# Design review: a minibinder against a dinitrogenase iron-molybdenum cofactor biosynthesis domain-containing protein from Eubacteriales

Target sequence: MLIAVTAEAPALEGAVSETYENCRYLLIVETDNASFSAYENEGVDSLTECIIEADCEAVITGSFHPDSFNKIADAMITRYNGQGCTVAEALEKMDRNTLDYIRFATPGETCGSGTGECNCGEDHD

Starting binder: QSLEELAEILRRILAGNELEDLDNPDVRKAMRKFFSKWKREMLKELGISEEKLKKMHYIMTFGIPYEELSEEDKEIAREVLRGMLKLAEREAQ

Folding the sequences together gives this model.
């Protein structure tokens, strides 16, 4: 099965990223043999497209912006929370059914990198 | 896991016999793996709408007990499970 993991290093001992959109790397892991490919994050659109086109069963990541969350959910790809884990640790927890799901998007202060007045960060009251 | 074992589980669920099977995380994982492989064929060849497929994916991911589903959602789940069973039986041949 193919599992996408957003990470801070191109290796299984790398940390799972705190956010989906600002990860440094996308790893696509074949869980049957623990092999993987690593790709640099070239933008959220190409990141998301890569995961969907690979037919990943799931993505292991951190916080999602609503737009990214909805695109992944609309593609019927399971979302796991791997914050605080290495890639290897998160994959092991997923295999044991002990990795938490991401149930809801989390608004970020950067609102999908919206420098043009989206106001997500300014209405924190 | 064999396709025949998955088909047997799907038959039990569709007969309304075992709501516990929907709560079993190992069963849900097997169903999600099969669903992920065949979701495009269920849409294109079996005519199951994308919105029904998304609803069923949500149910399988979060393990919502069958008795907590609305009657509309129960019918969606049955439709998708019948599609999955049809494909599982075909692929087991």
């Amino acid at each position: 099965m193919l599992i996408a993991v957003t990470a801070e290093a191109p290796a299984l001992e790398g940390a799972v990223s705190e956010t989906y959109e600002n990860c440094r790397y996308l790893l696509i892991v074949e869980t049957d043999n623990a092999s993987f490919s690593a790709y640099e994050n070239e933008g959220v659109d190409s990141l998301t497209e890569c995961i969907i086109e690979a037919d990943c069963e799931a993505v292991i990541t951190g916080s999602f912006h609503p737009d990214s969350f909805n695109k992944i959910a609309d593609a019927m790809i399971t979302r796991y929370n791997g914050q605080g884990c290495t890639v290897a640790e998160a994959l092991e927890k997923m295999d044991r059914n002990t990795l938490d799901y991401i149930r809801f998007a989390t608004p970020g202060e950067t609102c999908g990198s919206g420098t043009g007045e989206c106001n997500c960060g300014e209405d924190h009251d | 896991q064999s396709l025949e074992e998955l088909a047997e589980i799907l038959r039990r669920i569709l007969a309304g016999n075992e709501l516990e099977d929907l709560d079993n995380p190992d069963v849900r994982k097997a169903m999600r793996k099969f669903f992920s492989k065949w979701k495009r064929e269920m849409l294109k060849e079996l005519g199951i709408s994308e919105e029904k497929l998304k609803k069923m994916h949500y149910i399988m991911t979060f393990g919502i007990p069958y008795e907590e589903l609305s009657e509309e959602d129960k019918e969606i789940a049955r439709e998708v499970l019948r599609g999955m069973l049809k494909l599982a039986e075909r692929e087991a041949q």

All structures and binding effects here are model predictions, and experiments might show something different.

## Design 1: p.Phe62Ser

Phe62, in the loop after the binder's helix 3, rested against target Tyr101 and Arg103. Replacing it with serine left predicted binding essentially unchanged. The small serine only grazed those residues, while binder Thr61 gained contact with target Thr78. The aromatic ring appeared dispensable in this setting, and the starting binder remained the current lead.

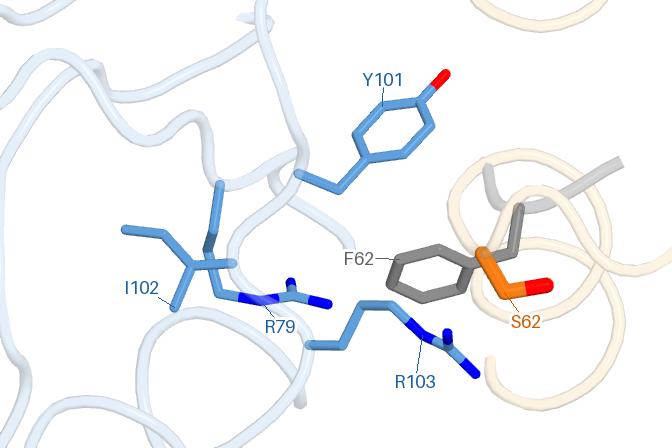
The p.Phe62Ser substitution near target Tyr101 and Arg103, with the old side chain in gray, the new one in orange and target residues in blue. Dashes in these pictures mark polar contacts in a single prediction; the text counts only contacts that most of the models share.

## Design 2: p.Thr61Gln

Binder Thr61, in helix 3, lay against target Tyr101. With glutamine there, predicted binding was reduced. Gln61 touched target Thr78 and Tyr101 and formed a backbone hydrogen bond with the latter, but binder Asp26 lost its hydrogen bond to target Asn97, and binder Lys29 those to the backbone of Met94 and Asp95. The longer side chain may have made its local gains by unsettling helix 2. Threonine stayed.

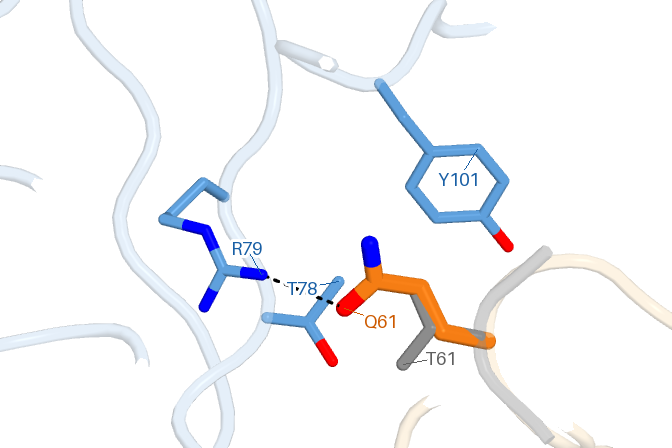
The p.Thr61Gln substitution beside target Thr78, Arg79 and Tyr101.

## Design 3: p.Met56Phe, p.Met60Arg and p.Phe62Ser

Binder Met56 and Met60, both in helix 3, had no stable contact with the target, while Phe62 leaned on target Tyr101 and Arg103. Together, the substitutions left predicted binding about the same, and none was kept.

Phe56 made no lasting contact, Arg60 brushed target Tyr101, and Ser62 lay against Arg103. The binder shifted on the target, bringing its Arg28 against Asn97 and Tyr101, while its Arg32 lost a hydrogen bond to Tyr101. The gains and losses may have roughly cancelled.

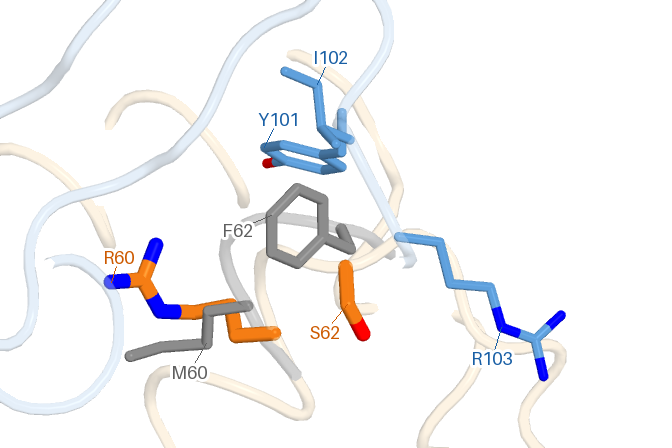
The p.Phe62Ser and p.Met60Arg substitutions near target Tyr101 and Arg103, with the old binder superimposed on the new pose.

## Design 4: p.Arg28Lys

In the current lead, Arg28 of helix 2 made no consistent contact with the target. Lysine at this position improved predicted binding, and the design became the current lead.

Lys28 did not engage the target either. Elsewhere, binder Arg32 gained a hydrogen bond to target Asn97, Lys39 a salt bridge with target Asp55, and Thr61 contact with target Thr78. Other contacts disappeared, including that of binder Phe62 with target Tyr101. Any benefit was probably indirect, as the contacts offered no clear explanation.

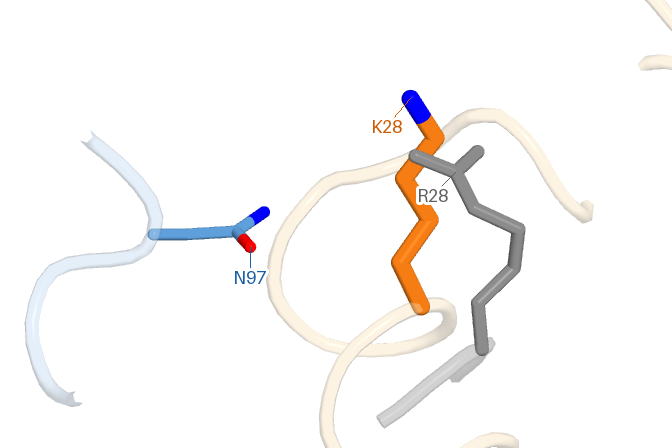
The p.Arg28Lys substitution near target Asn97.

## Design 5: p.Phe62Glu

Binder Phe62 now sat against target Arg103 and Phe104, with a backbone hydrogen bond to Arg103. Predicted binding was reduced when it became glutamate. Glu62 preserved the interactions with Arg103 but lost Phe104 and formed no salt bridge. In this version of the loop, the acid may have given up nonpolar contact without finding a charge partner. The current lead kept phenylalanine.

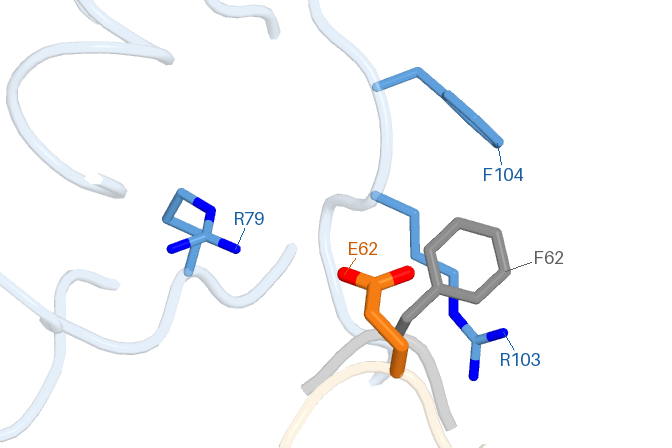
The p.Phe62Glu substitution with target Arg79, Arg103 and Phe104.

## Design 6: p.Lys54Trp

Lys54, in the binder's helix 3, lay across target Asp74 and Met76. Tryptophan sharply reduced predicted binding and was rejected. No reliable bound arrangement emerged, so new contacts could not be assigned. Lysine offers a flexible hydrocarbon stem for methionine and a positive tip for aspartate, and a rigid, uncharged indole plausibly suited that pairing poorly.

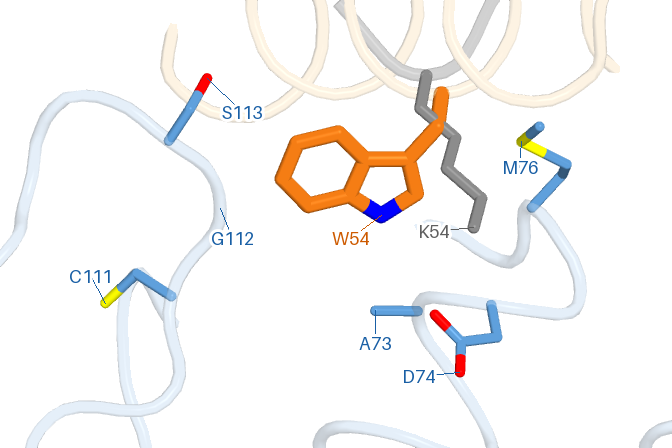
The p.Lys54Trp substitution with target residues including Ala73, Asp74 and Met76.

## Design 7: p.Gly63Val

Gly63, in the binder's loop, made only glancing contact with target Arg103. Changing it to valine brought a large reduction in predicted binding, so glycine was retained.

Val63 found no stable partner. Binder Phe62 lost its backbone hydrogen bond to target Arg103, Thr61 left target Thr78, and Arg32 lost its hydrogen bond to target Tyr101. Valine permits fewer backbone shapes than glycine and may have distorted the loop as it then stood, with phenylalanine next door.

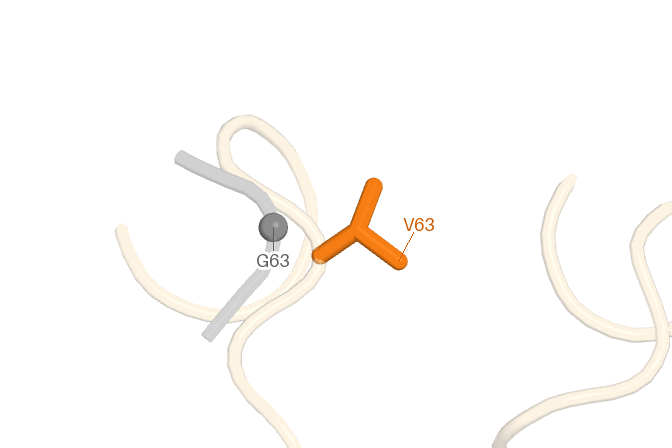
The p.Gly63Val substitution, with the old binder superimposed on the new pose and no target residue near enough to draw.

## Design 8: p.Arg32Leu

Binder Arg32, in helix 2, hydrogen-bonded to target Tyr80, Asn97 and Tyr101 and also lay against Tyr101. Predicted binding improved with leucine, and this design took over as the current lead.

Leu32 kept only the nonpolar contact with Tyr101. Around it, binder Asp26 regained its hydrogen bond to target Asn97, Lys29 settled against Asn97 and Lys28 reached Tyr101, although Lys39 lost its salt bridge with target Asp55. Leucine probably covered the tyrosine ring without the cost of stripping water from a charged group, which arginine's hydrogen bonds may not have repaid.

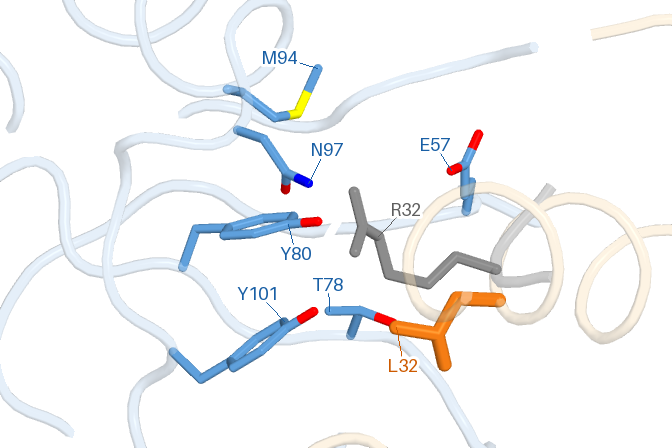
The p.Arg32Leu substitution among target residues including Tyr80, Asn97 and Tyr101.

## Design 9: p.Lys33Arg

Lys33 of the binder's helix 2 touched target Met1 and Glu57. Arginine made no appreciable difference to predicted binding and was not adopted. It touched the same residues, while binder Lys29 lost a salt bridge with target Asp95. Either long, positive side chain seemed to serve here.

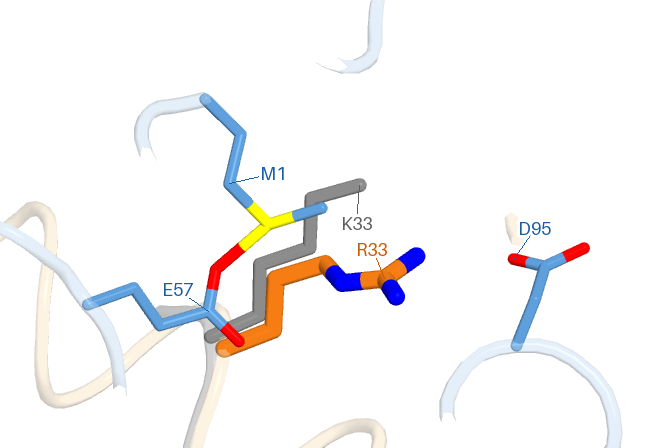
The p.Lys33Arg substitution near target Met1, Glu57 and Asp95.

## Design 10: p.Glu50Val, p.Phe62Glu and p.Gly63Val

Binder Glu50, in helix 3, skimmed target Asp74 and Met76. Phe62 contacted target Arg103 and Phe104, with a backbone hydrogen bond to Arg103, and Gly63 had no steady partner. The combination improved predicted binding, and all three substitutions passed into the current lead.

Val50 only brushed target Met76, Glu62 lay against Tyr101 and Arg103, and Val63 rested on Arg103. Each loop substitution had been unfavorable alone, before Leu32 was present. They may have supported a different loop shape together, or removing Glu50 may have eased repulsion from target Asp74. No single substitution could be credited.

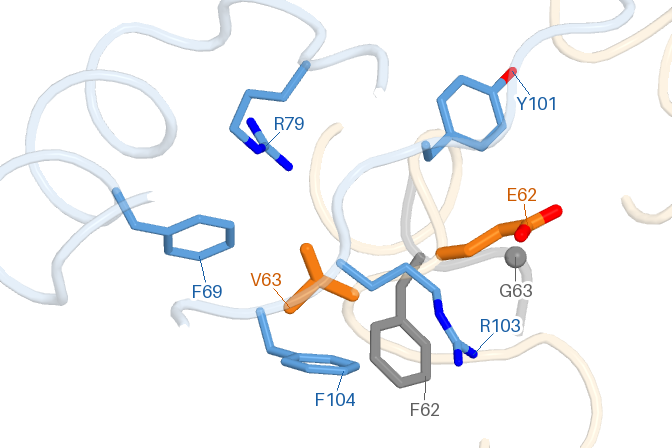
The p.Phe62Glu and p.Gly63Val substitutions with target residues including Tyr101, Arg103 and Phe104.

## Design 11: p.Arg40Gly

Binder Arg40, in helix 2, formed a salt bridge with target Asp55. Predicted binding was largely unchanged by glycine, and the current lead kept arginine. Gly40 made no stable contact and binder Val63 left target Arg103, but binder Lys39 took up a salt bridge with Asp55. That neighboring charge may have covered for the missing arginine.

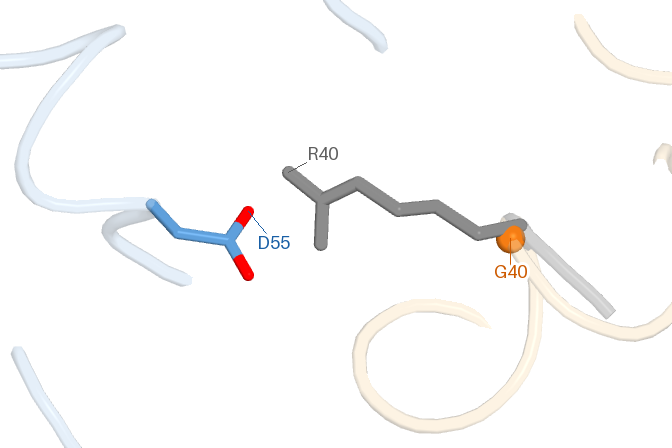
The p.Arg40Gly substitution beside target Asp55.

## Design 12: p.Lys29Leu

Lys29, in the binder's helix 2, hydrogen-bonded to the backbone of target Asp95 and rested against Asn97. Leucine left predicted binding about where it was and was not carried forward. It kept the Asn97 contact without the hydrogen bond, suggesting that the lysine's charged tip added little.

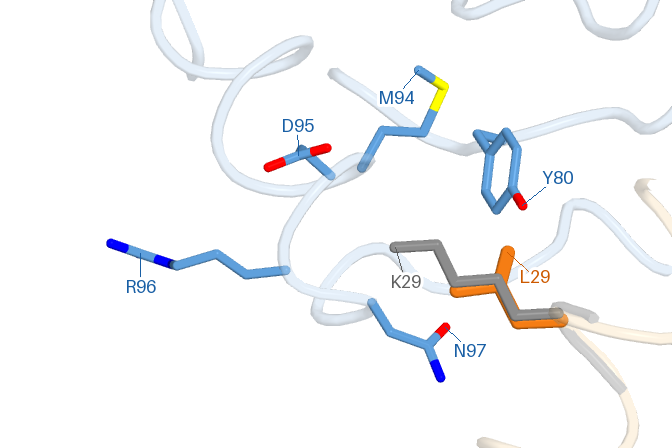
The p.Lys29Leu substitution near target residues including Met94, Asp95 and Asn97.

## Design 13: p.Lys39Gly

Binder Lys39, also in helix 2, lay along target Met76 and hydrogen-bonded to the backbone of Ala75 and Met76. Glycine reduced predicted binding, so lysine stayed.

Gly39 had no lasting contact. Binder Phe35 also lost target Met76, Ser36 lost target Glu57, and Val63 lost target Arg103. New contacts from binder Lys37 to target Asp55 and from Arg40 to Met76 evidently did not compensate. Lys39 probably anchored this helix, which glycine may also have made less stable.

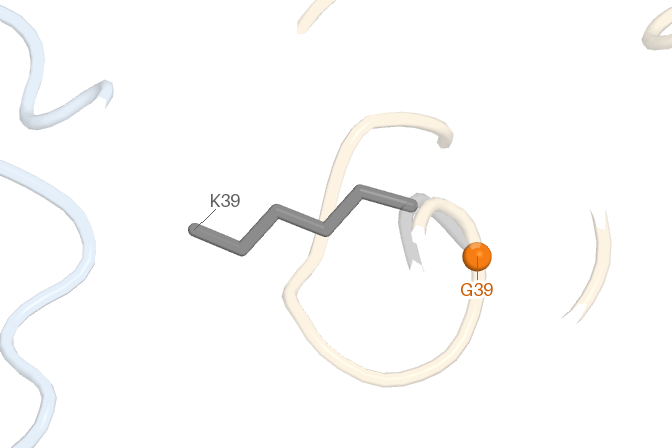
The p.Lys39Gly substitution, with the old binder overlaid on the new pose and no target residue close enough to show.

## Design 14: p.Lys33His, p.Lys54Asn and p.Val63Asp

Binder Lys33 now just reached target Glu57. Lys54 contacted target Asp74 and Met76, forming a salt bridge with Asp74, and Val63 leaned on target Arg103. Predicted binding was reduced for the combination, and the current lead stood.

His33 hydrogen-bonded to Glu57. Asn54 kept Met76 but exchanged the salt bridge for a hydrogen bond to the Asp74 backbone. Asp63 formed a salt bridge with Arg103 and touched target Tyr101, which binder Glu62 lost. The missing charge at 54 or the rearranged loop could have been responsible, but their effects were not separable.

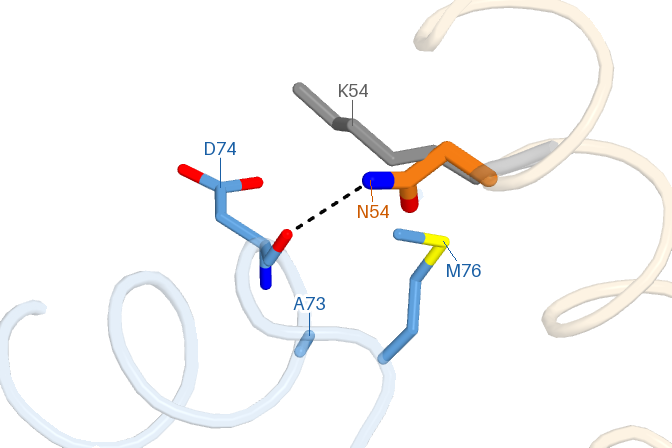
The p.Lys54Asn substitution beside target Ala73, Asp74 and Met76.

## Design 15: p.Lys33Arg

This substitution returned in a background where binder Lys33 made only faint contact with target Glu57. Once more, predicted binding was effectively unchanged, and lysine was retained. Arg33 made fuller contact with target Met1 and Glu57, while binder Val63 lost target Arg103. Extra contact at position 33 apparently brought no net benefit.

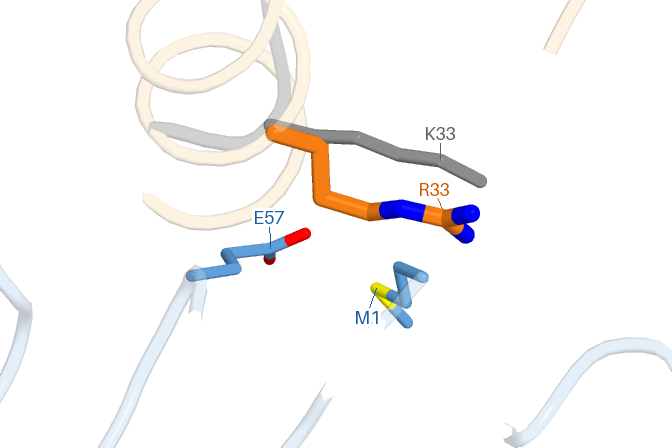
The p.Lys33Arg substitution beside target Met1 and Glu57.

## Design 16: p.Ser36Gly, p.Leu53Val and p.Glu62Arg

Binder Ser36 in helix 2 touched target Glu57, Leu53 in helix 3 touched target Met76, and Glu62 lay against target Tyr101 and Arg103. These substitutions together greatly reduced predicted binding and were discarded.

Gly36 scarcely reached Glu57, and Val53 kept Met76. Arg62 touched target Phe69 and hydrogen-bonded to the Arg103 backbone, but brought its positive charge close to target Arg79. Repulsion was a plausible cause, although glycine and valine also favor helices less than the residues they replaced, and none of the substitutions was tested alone.

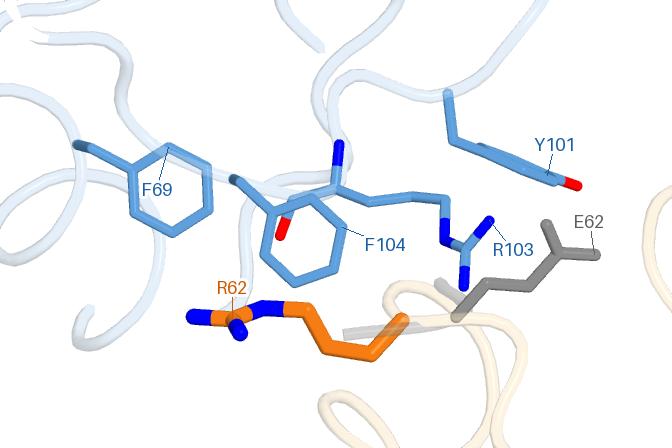
The p.Glu62Arg substitution with target Phe69, Tyr101, Arg103 and Phe104.

## Design 17: p.Val63Glu

Binder Val63 rested against target Arg103. Glutamate in its place reduced predicted binding and was not kept. Glu63 formed a salt bridge with Arg103 and touched target Tyr101, while binder Glu62 lost Tyr101, just as it had beside Asp63. Adjacent acids may have competed for the same patch, at a cost the exposed salt bridge did not recover.

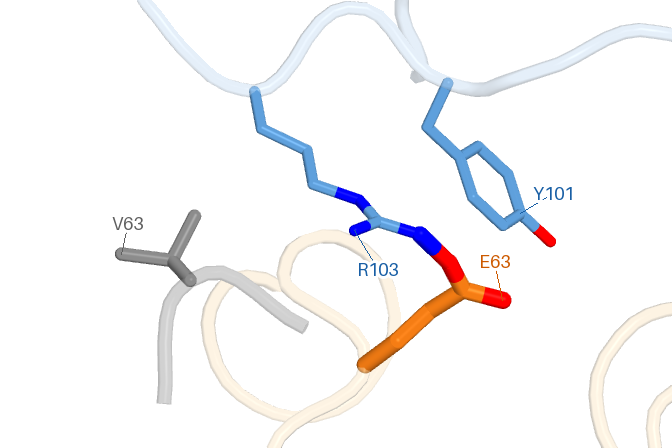
The p.Val63Glu substitution near target Tyr101 and Arg103, with the old binder superimposed on the new pose.

## The final design and what the target wants

Design 10 was the best overall, carrying p.Arg28Lys, p.Arg32Leu, p.Glu50Val, p.Phe62Glu and p.Gly63Val. Its predicted binding was greatly improved over the start, and its interface was modelled with confidence.

Final binder: QSLEELAEILRRILAGNELEDLDNPDVKKAMLKFFSKWKREMLKELGISVEKLKKMHYIMTEVIPYEELSEEDKEIAREVLRGMLKLAEREAQ

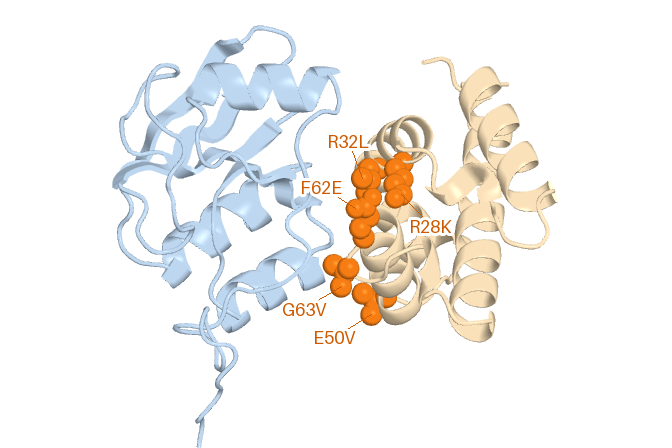
The whole final complex, with the target in pale blue, the binder in pale orange and side chains that differ from the start as orange spheres.

The predictions favored a binder that surrounded target Met76, here with Phe35, Lys39, Leu53, Lys54 and His57. Long, positive side chains suited positions 39 and 54, where Lys39 bonded to the target backbone and Lys54 paired with target Asp74. Binder His57 also hydrogen-bonded to the Met76 backbone and to target Thr78, but neither it nor Phe35 was varied.

Against target Tyr101, the predictions preferred nonpolar leucine to arginine at binder position 32. At 61 they favored compact threonine, which finally touched target Thr78 and hydrogen-bonded to Arg79. Lysine was preferred at 28, for unclear reasons. Binder Glu62 and Val63 suited target Tyr101 and Arg103 when introduced together with Val50, while positions 29, 33 and 40 tolerated the single substitutions tried.

The predictions argued against glycine at binder position 39, tryptophan at 54, glutamine at 61, an acid at 63 next to Glu62 and, less certainly, a positive charge at 62 near target Arg79. Added hydrogen bonds and salt bridges did not reliably improve predicted binding, and the loop residues were best judged as a group.